The binder covers a largely helical face of a phage Gp36 family protein from Luteibacter, along with a neighbouring loop. This surface has exposed tryptophan and leucine side chains set among polar and charged ones, and the 92-residue minibinder meets it mainly with its second and third helices.

Target: MQITAAQLVTRFGAEEIAAIAVPKWLDPLTPDQMSAAANGDDLSQWADAAKLSAQSALSRIETVSGRAATELAYYLRFRAPTADAPVWLPDDTLELARYHLYDAAGNADSTVRLRYQDVIKRLKALMDEDAANGVSEGDKGGAPVVISNPRVFSRNTLRRW

Starting binder: GISSLRKEAQELEDLFQELMRDESDEGRDEFKEFFNDFMRKVREILEEYEEAEDDDDEERKEEIRKRLEELLRQLKYGLEKYKKFVEEERKQ

Predicted starting complex, target first:
Amino acid sequence: MQITAAQLVTRFGAEEIAAIAVPKWLDPLTPDQMSAAANGDDLSQWADAAKLSAQSALSRIETVSGRAATELAYYLRFRAPTADAPVWLPDDTLELARYHLYDAAGNADSTVRLRYQDVIKRLKALMDEDAANGVSEGDKGGAPVVISNPRVFSRNTLRRW
Amino acid sequence: GISSLRKEAQELEDLFQELMRDESDEGRDEFKEFFNDFMRKVREILEEYEEAEDDDDEERKEEIRKRLEELLRQLKYGLEKYKKFVEEERKQ
């Protein structure tokens, strides 16, 4: 799953994203500038200071998005390739990226950290469920299809994880 | 040419190292990430230049040279801004 700057700005607002993505020593971006940069607008005519701030913010977003994607892949590693994504996953993925932006900026407060911890709890629960279903699916893998009942309910087994 | 741009990149690296000597400066770790990200892009562009050299593609080499010039100009500006930022922080 790919996280984009446009998604972060849409979800959390350009003012918040600019505040944590633009380095402290560079000129701040206005919300309109942050939105334009996040949407891929042509920056070639921007003043050098704003262009550098925007490019730096987008680069930081790309870095933390990669970190969030790696973290997400860990929790999804037992998920069947055909499984539908939970409806909550896209929003939680954006929360992961936001947390990493705050953490990189040194500004993660208790509210941001609690939201991050809630996301991790949901991901861990999903991972544990997927691991249990993998055991059940493995138990079903040798069943003949042609002459057996098409609906065979497998039972979860307790495993150490 | 490309040799002068390689030399400029090294000079910016030297300035970076000088700026990093004071471990107590505000935003030091964040600036290290900024600088390292830019240098990663510089190395990637230099790799593209070597490919264009291997292909004898002079038009591509010139395009890459211009992109590198722009990138180094931006990096130099960012280094100067960080230097000014830490100087202002020390006065407070």
């Amino acid at each position: 799953m790919q996280i984009t700057a446009a998604q972060l700005v849409t979800r959390f607002g350009a003012e918040e994203i600019a505040a944590i993505a633009v380095p402290k020593w560079l000129d701040p971006l206005t919300p309109d500038q942050m939105s334009a940069a996040a949407n891929g607008d042509d920056l070639s005519q921007w003043a050098d200071a704003a262009k550098l701030s925007a490019q730096s913010a987008l680069s930081r977003i790309e870095t933390v998005s990669g970190r969030a994607a790696t973290e997400l892949a860990y929790y999804l590693r037992f998920r069947a390739p055909t499984a539908d994504a939970p409806v909550w996953l896209p929003d939680d993925t954006l929360e992961l990226a936001r947390y990493h932006l705050y953490d990189a900026a040194g500004n993660a407060d208790s509210t941001v950290r609690l939201r991050y911890q809630d996301v991790i709890k949901r991901l861990k629960a999903l991972m544990d469920e997927d691991a249990a279903n993998g055991v059940s699916e493995g138990d079903k893998g040798g069943a003949p299809v042609v002459i057996s009942n098409p609906r065979v309910f497998s039972r979860n087994t307790l495993r150490r994880w | 040419g490309i040799s002068s741009l390689r030399k400029e990149a090294q000079e910016l690296e030297d300035l970076f190292q000088e700026l990093m000597r004071d471990e107590s400066d505000e935003g030091r770790d964040e600036f290290k990430e900024f600088f390292n990200d830019f240098m990663r892009k510089v190395r990637e562009i230099l790799e593209e230049y070597e490919e264009a050299e291997d292909d004898d593609d002079e038009e591509r080499k010139e395009e890459i040279r211009k992109r590198l010039e722009e990138l180094l100009r931006q990096l130099k500006y960012g280094l100067e801004k960080y230097k000014k930022f830490v100087e202002e922080e020390r006065k407070q």

All structures and effects described here come from computer prediction, not measurement. Each design is made from the reference, the best binder so far, and compared with it.

## Design 1: Tyr77 to Trp

Binder Tyr77, in helix 3, rests against target Ala49 and Leu52. Set against the reference, the Trp variant is predicted to bind less well. Trp keeps those contacts and adds target Asp48, so the larger ring may simply fit this spot less comfortably.

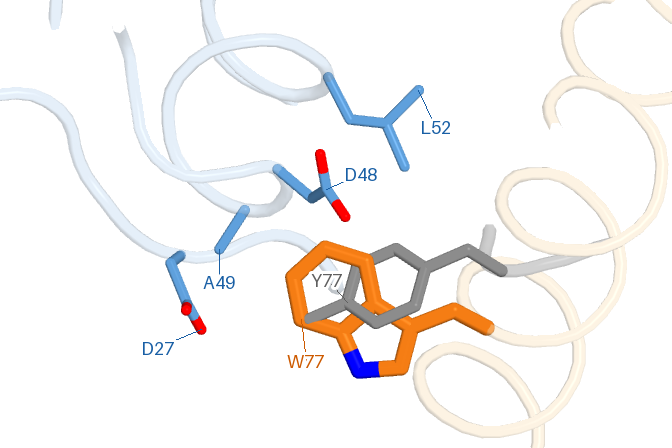
Tyr77 (gray, old) to Trp (orange, new), with target Asp27, Asp48, Ala49 and Leu52 in blue. Throughout, dashed lines are the polar contacts of just the one model drawn; the text counts only contacts that most of the models share.

## Design 2: Asp37 to Glu

In helix 2, binder Asp37 hydrogen-bonds to target Ser59. Putting Glu here should make no difference to predicted binding. The longer side chain only grazes Ser59, suggesting that the hydrogen bond contributes little.

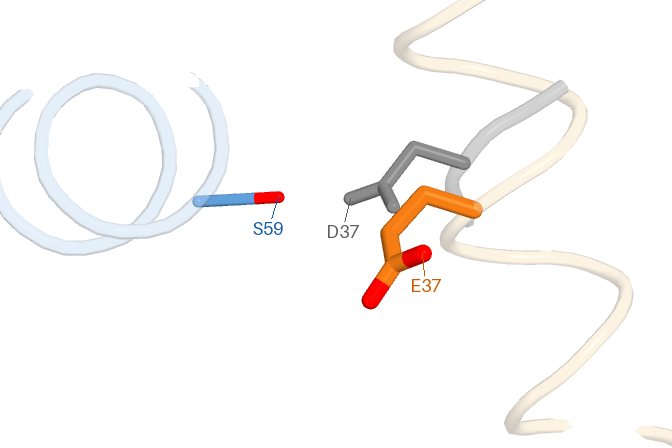
Asp37 to Glu, beside target Ser59.

## Design 3: Lys81 to Phe

Binder Lys81, in helix 3, lies against Leu26 of the target loop and forms a salt bridge with its Asp27. For the Phe variant, we'd expect much weaker binding than the reference's. No reliable binding geometry emerges, but Phe cannot pair with Asp27, which is a plausible cause.

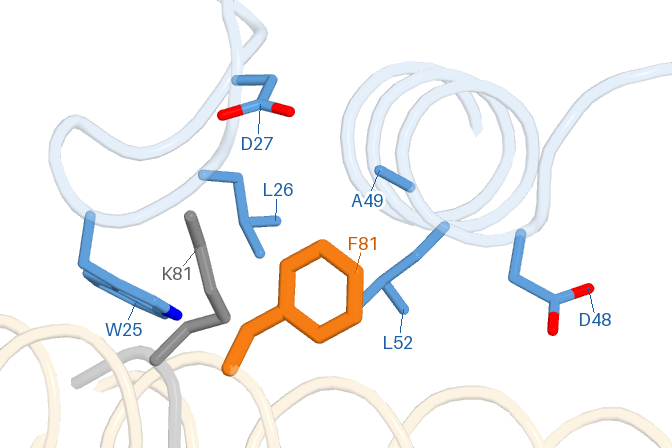
Lys81 to Phe, with target Trp25, Leu26, Asp27 and Leu52.

## Design 4: Glu30 to Tyr and Gln74 to Val

Binder Glu30, in helix 2, forms a salt bridge with target Arg60, while binder Gln74, in helix 3, hydrogen-bonds to target Gln55. One would expect this double variant to bind more weakly than the reference. Its placement on the target is uncertain, and neither mutation can be singled out as the cause.

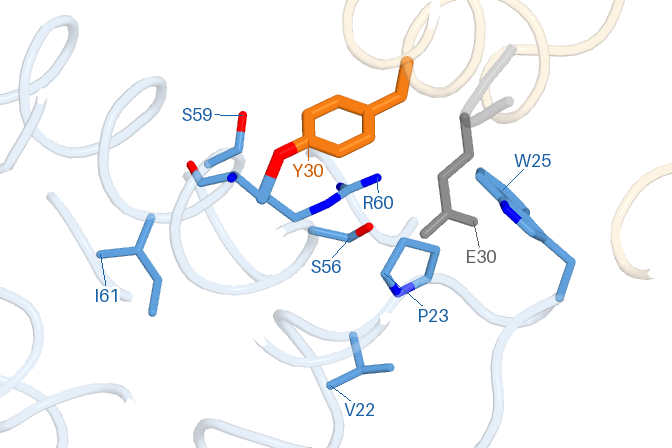
Glu30 to Tyr, with target Trp25, Ser56, Ser59 and Arg60.

## Design 5: Lys41 to His

Binder Lys41, in helix 2, only brushes target Ser59. With His, computed affinity is similar to the reference's. His makes no lasting contact, and there was probably little to lose.

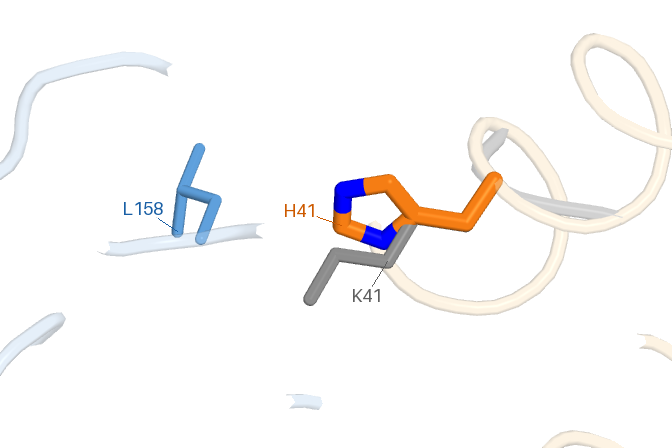
Lys41 to His near target Leu158, with the old binder laid onto the new pose.

## Design 6: Glu30 to Gln and Lys81 to Arg

Both mutations replace salt-bridging residues: binder Glu30 pairs with target Arg60, and binder Lys81 with target Asp27. Should the binder carry both, its affinity is predicted to hold steady. Gln30 loses its bridge and only skims the target. Arg81 keeps its bridge and adds contacts with target Trp25. A loss and a gain may be cancelling.

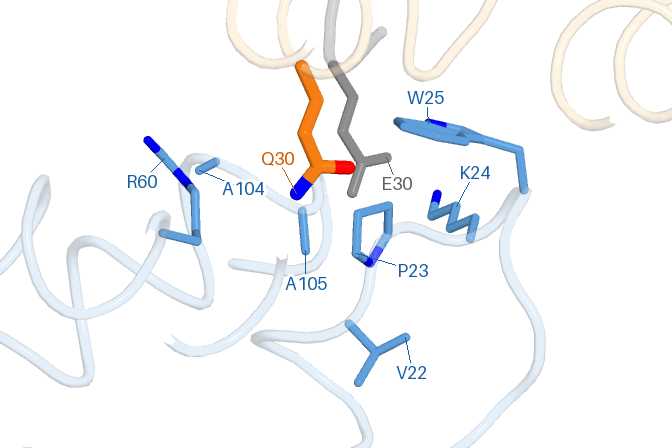
Glu30 to Gln, with target Trp25, Arg60, Ala104 and Ala105.

## Design 7: Glu30 to Arg

This mutation reverses the charge of binder Glu30, the partner of target Arg60. Against the reference, the variant's modelled binding is inferior. Arg30 leans on target Trp25 and Ala104 and hydrogen-bonds to the backbone of Asp103 and Ala104. These contacts apparently do not make up for replacing an attraction to Arg60 with a like charge.

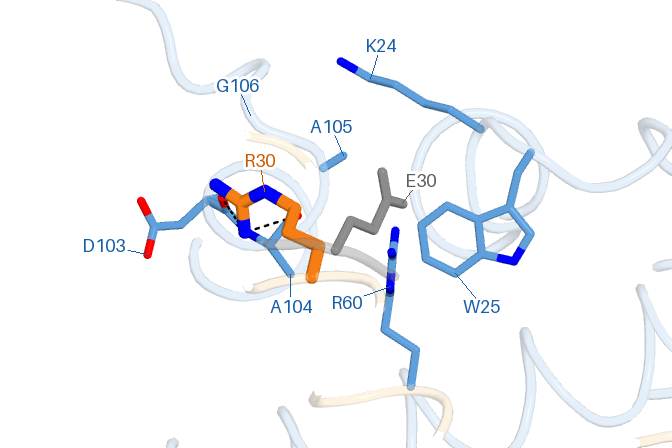
Glu30 to Arg, with target Trp25, Arg60, Asp103 and Ala104.

## Design 8: Lys81 to Arg

Binder Lys81, which touches target Leu26 and Asp27, now changes alone. Adding Arg should make predicted binding tighter. Arg retains both contacts, lies against target Trp25 and hydrogen-bonds to its backbone. Its broad guanidinium group probably engages more of the loop than the amine of Lys can. Arg81 is carried forward, and the gain hints that Gln30 had a cost in design 6.

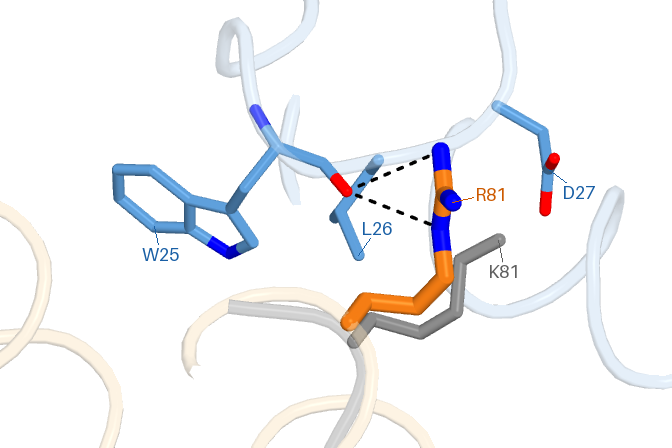
Lys81 to Arg, with target Trp25, Leu26 and Asp27.

## Design 9: Gln74 to Leu

Binder Gln74 hydrogen-bonds to target Gln55. For the Leu variant, we'd expect stronger binding than the reference's. Leu gives up that bond and nestles against target Asp48, Lys51 and Leu52, while binder Asp37 hydrogen-bonds to target Ser59. Covering Leu52 and the carbon portions of the charged side chains seems worth more than an exposed polar bond. Leu74 joins the reference.

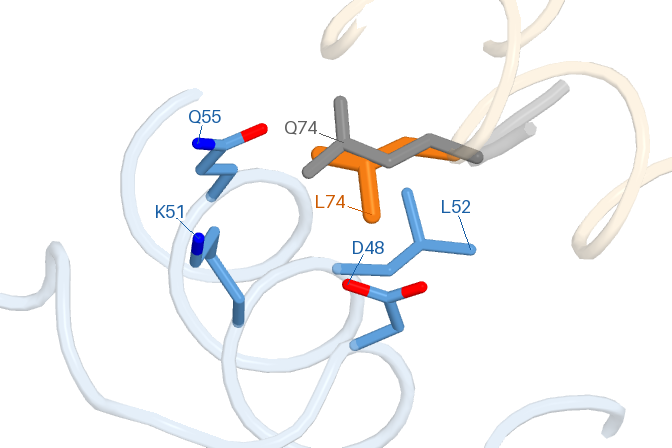
Gln74 to Leu, with target Asp48, Lys51, Leu52 and Gln55.

## Design 10: Lys41 to Ile

Binder Lys41 still makes only glancing contact with target Ser59. One would expect the Ile variant to bind about as tightly as the reference. The binder shifts: Ile41 meets Ser154, Arg155 and Leu158 near the target's C-terminus, and binder Glu44 pairs with Arg155. Contacts with target Leu52, Ser59 and Arg60 are lost, which may offset those gains.

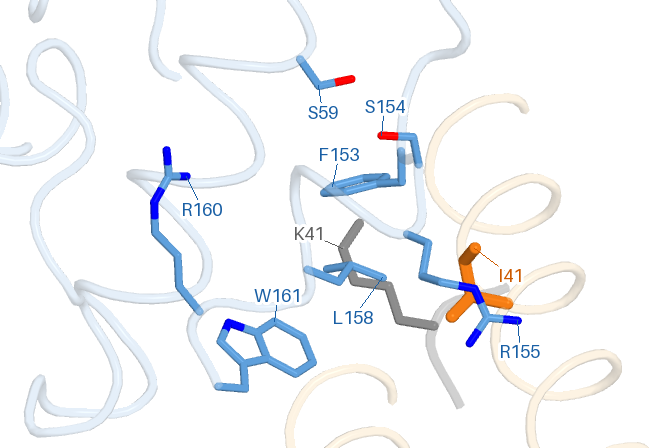
Lys41 to Ile, with target Ser59, Ser154, Arg155 and Leu158.

## Design 11: Arg81 to Phe

Binder Arg81 engages target Trp25, Leu26 and Asp27. With Phe, computed affinity is far lower than the reference's. The ring finds nonpolar partners in target Trp25, Leu26, Ala49 and Leu52, but the salt bridge and backbone hydrogen bond disappear, as does the hydrogen bond from binder Tyr77 to target Asp27. Together with design 3, this suggests that the loop needs a positive, hydrogen-bonding partner here.

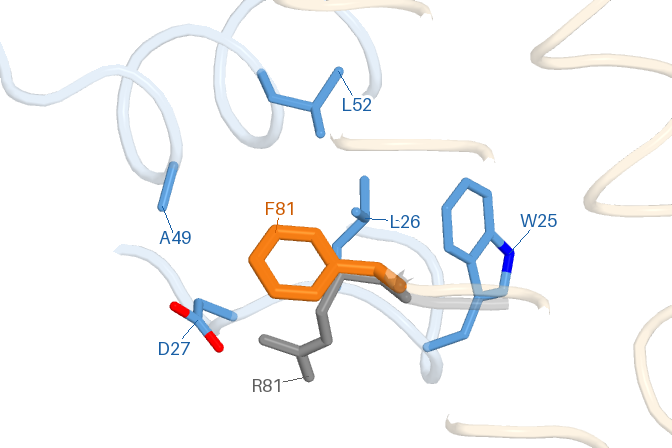
Arg81 to Phe, with target Trp25, Leu26, Asp27, Ala49 and Leu52.

## Design 12: Asp37 to Gln

This mutation removes the charge of binder Asp37, which hydrogen-bonds to target Ser59. Should the binder carry Gln, its affinity is expected to stay level. Like Glu, Gln hardly reaches Ser59, so neither the bond nor the charge looks essential.

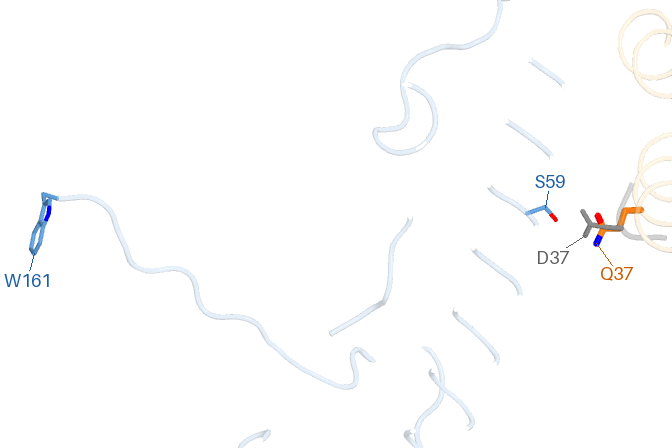
Asp37 to Gln, with target Ser59 and Trp161.

## Design 13: Ile64 to Ala and Leu71 to Gln

Binder Ile64 and Leu71, both in helix 3, have no persistent contact with the target. Set against the reference, the double variant is predicted to bind better. Ala64 stays off the interface, Gln71 hydrogen-bonds to target Gln55, and binder Lys41 also settles against Gln55. The new bond may help by restoring the polar partner that Gln55 lost in design 9, but neither mutation is tested alone. Both are kept.

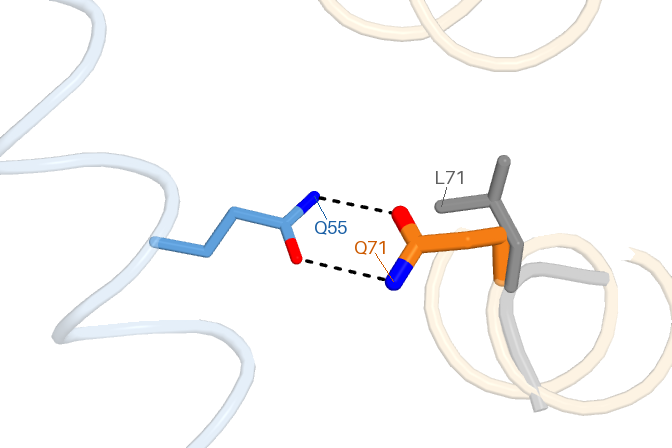
Leu71 to Gln, beside target Gln55.

## Design 14: Glu33 to Trp

Binder Glu33, in helix 2, lightly touches target Thr63 and Arg67. Adding Trp should leave predicted binding unchanged. The ring spreads over target Ser59, Arg60 and Thr63, while binder Lys41 loses contact with target Gln55. This polar patch may offer little reward for a large aromatic group.

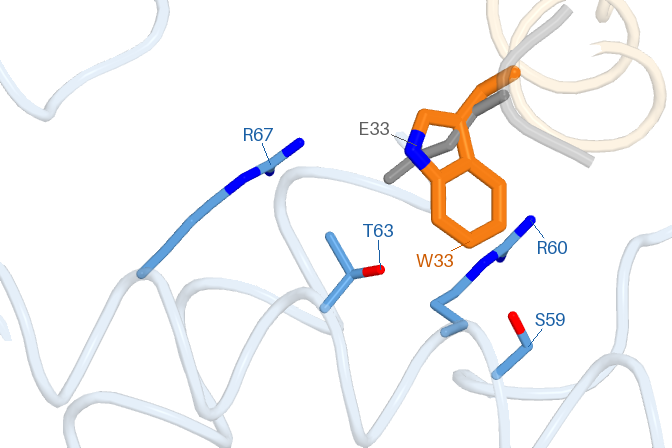
Glu33 to Trp, with target Ser59, Arg60, Thr63 and Arg67.

## Design 15: Phe34 to Ile

Binder Phe34, in helix 2, sits against target Trp25, Leu52 and Ser56. For the Ile variant, we'd expect stronger binding than the reference's. Ile retains only Ser56, and the Lys41 contact with target Gln55 and the Tyr77 bond to target Asp27 are lost. However, binder Asp37 now presses on target Ser59, and binder Arg40 forms a salt bridge with target Glu62. The smaller side chain may let helix 2 seat better, though its own contacts do not explain the gain. Ile34 is carried forward.

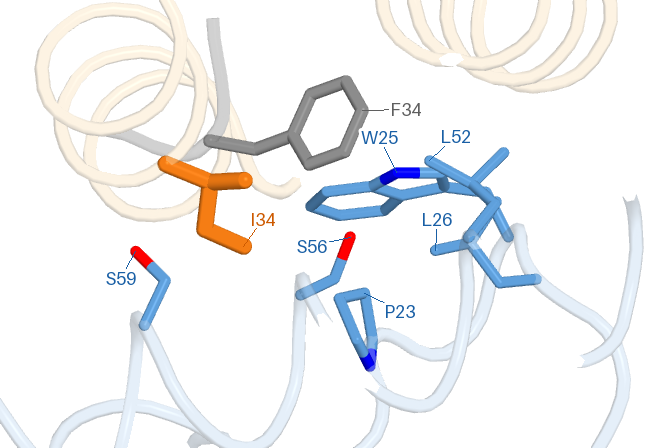
Phe34 to Ile, with target Trp25, Leu52, Ser56 and Ser59.

## Design 16: Arg60 to Asp

The binder's own Arg60, in helix 3, makes no regular contact with the target. One would expect the Asp variant to bind just as tightly as the reference. Asp also stays clear of the target, which probably explains why the charge reversal is tolerated.

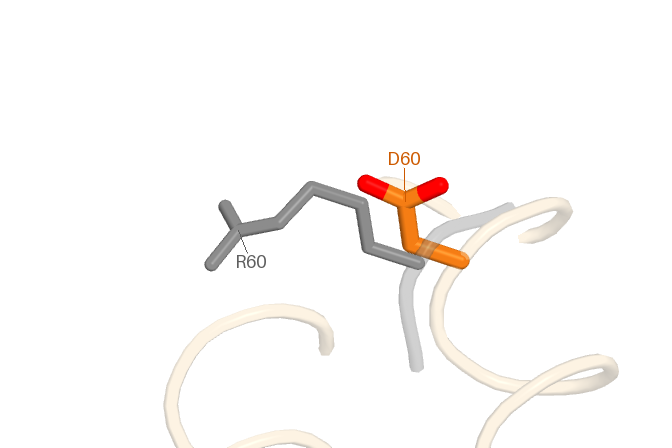
Binder Arg60 to Asp, with no target residue close enough to be drawn.

## Design 17: Glu30 to Gln

Binder Glu30 now lies against target Trp25 and Arg60 and forms a salt bridge with the latter. With Gln, computed affinity is similar to the reference's. Gln keeps the packing without the bridge. The negative charge thus seems dispensable in this binder, although it may have mattered in design 6, where Gln made only faint contact.

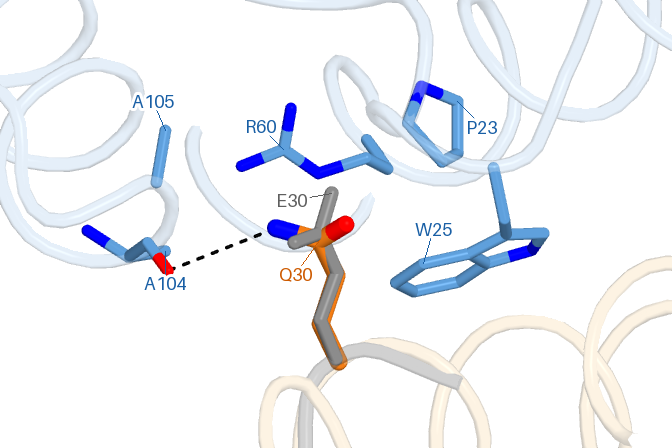
Glu30 to Gln, with target Trp25, Arg60, Ala104 and Ala105.

## What the target wants

The best binder overall is design 15, which carries Ile34, Ala64, Gln71, Leu74 and Arg81. It is predicted to bind far better than the starting binder, and its interface is modelled with confidence.

Final binder: GISSLRKEAQELEDLFQELMRDESDEGRDEFKEIFNDFMRKVREILEEYEEAEDDDDEERKEEARKRLEEQLRLLKYGLERYKKFVEEERKQ

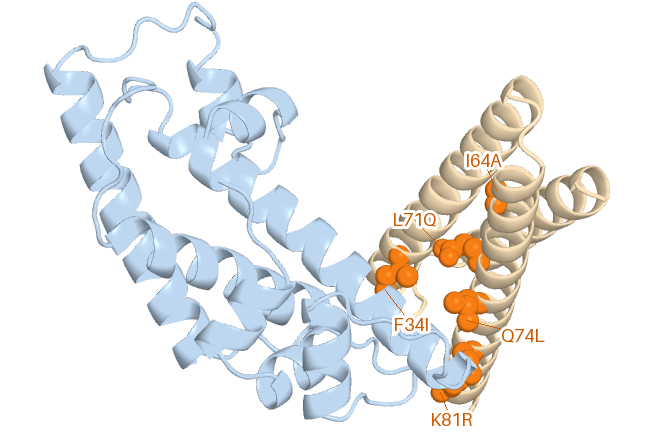
The final complex, with the target pale blue, the binder pale orange and side chains that differ from the start as orange spheres.

At the target loop, the predictions favor a positive side chain at binder position 81, with Arg preferred to Lys, to pair with Asp27 and bond to the Trp25 backbone. Binder Phe31, Tyr82 and Phe85 also pack around Trp25, though their importance is untested.

Along the target's helical face, they favor moderately sized side chains: Leu74 and Tyr77 over the patch from target Asp48 to Leu52, and Ile34 against target Ser56. Gln71, which bonds to target Gln55, is favored together with Ala64. Position 30 suits Glu or, in the final binder, Gln. Untested salt bridges line the rim, joining binder Glu26, Arg40, Glu70 and Arg73 to target Lys24, Glu62, Lys51 and Asp48 respectively. Binder positions 33, 37, 41 and 60 tolerate the substitutions tried.

The predictions argue most strongly against Phe at binder position 81, and also against Arg at 30, Trp at 77, and the combination of Tyr30 with Val74. Touching more of this target is not enough: they favor side chains whose size and charge match the patch they face.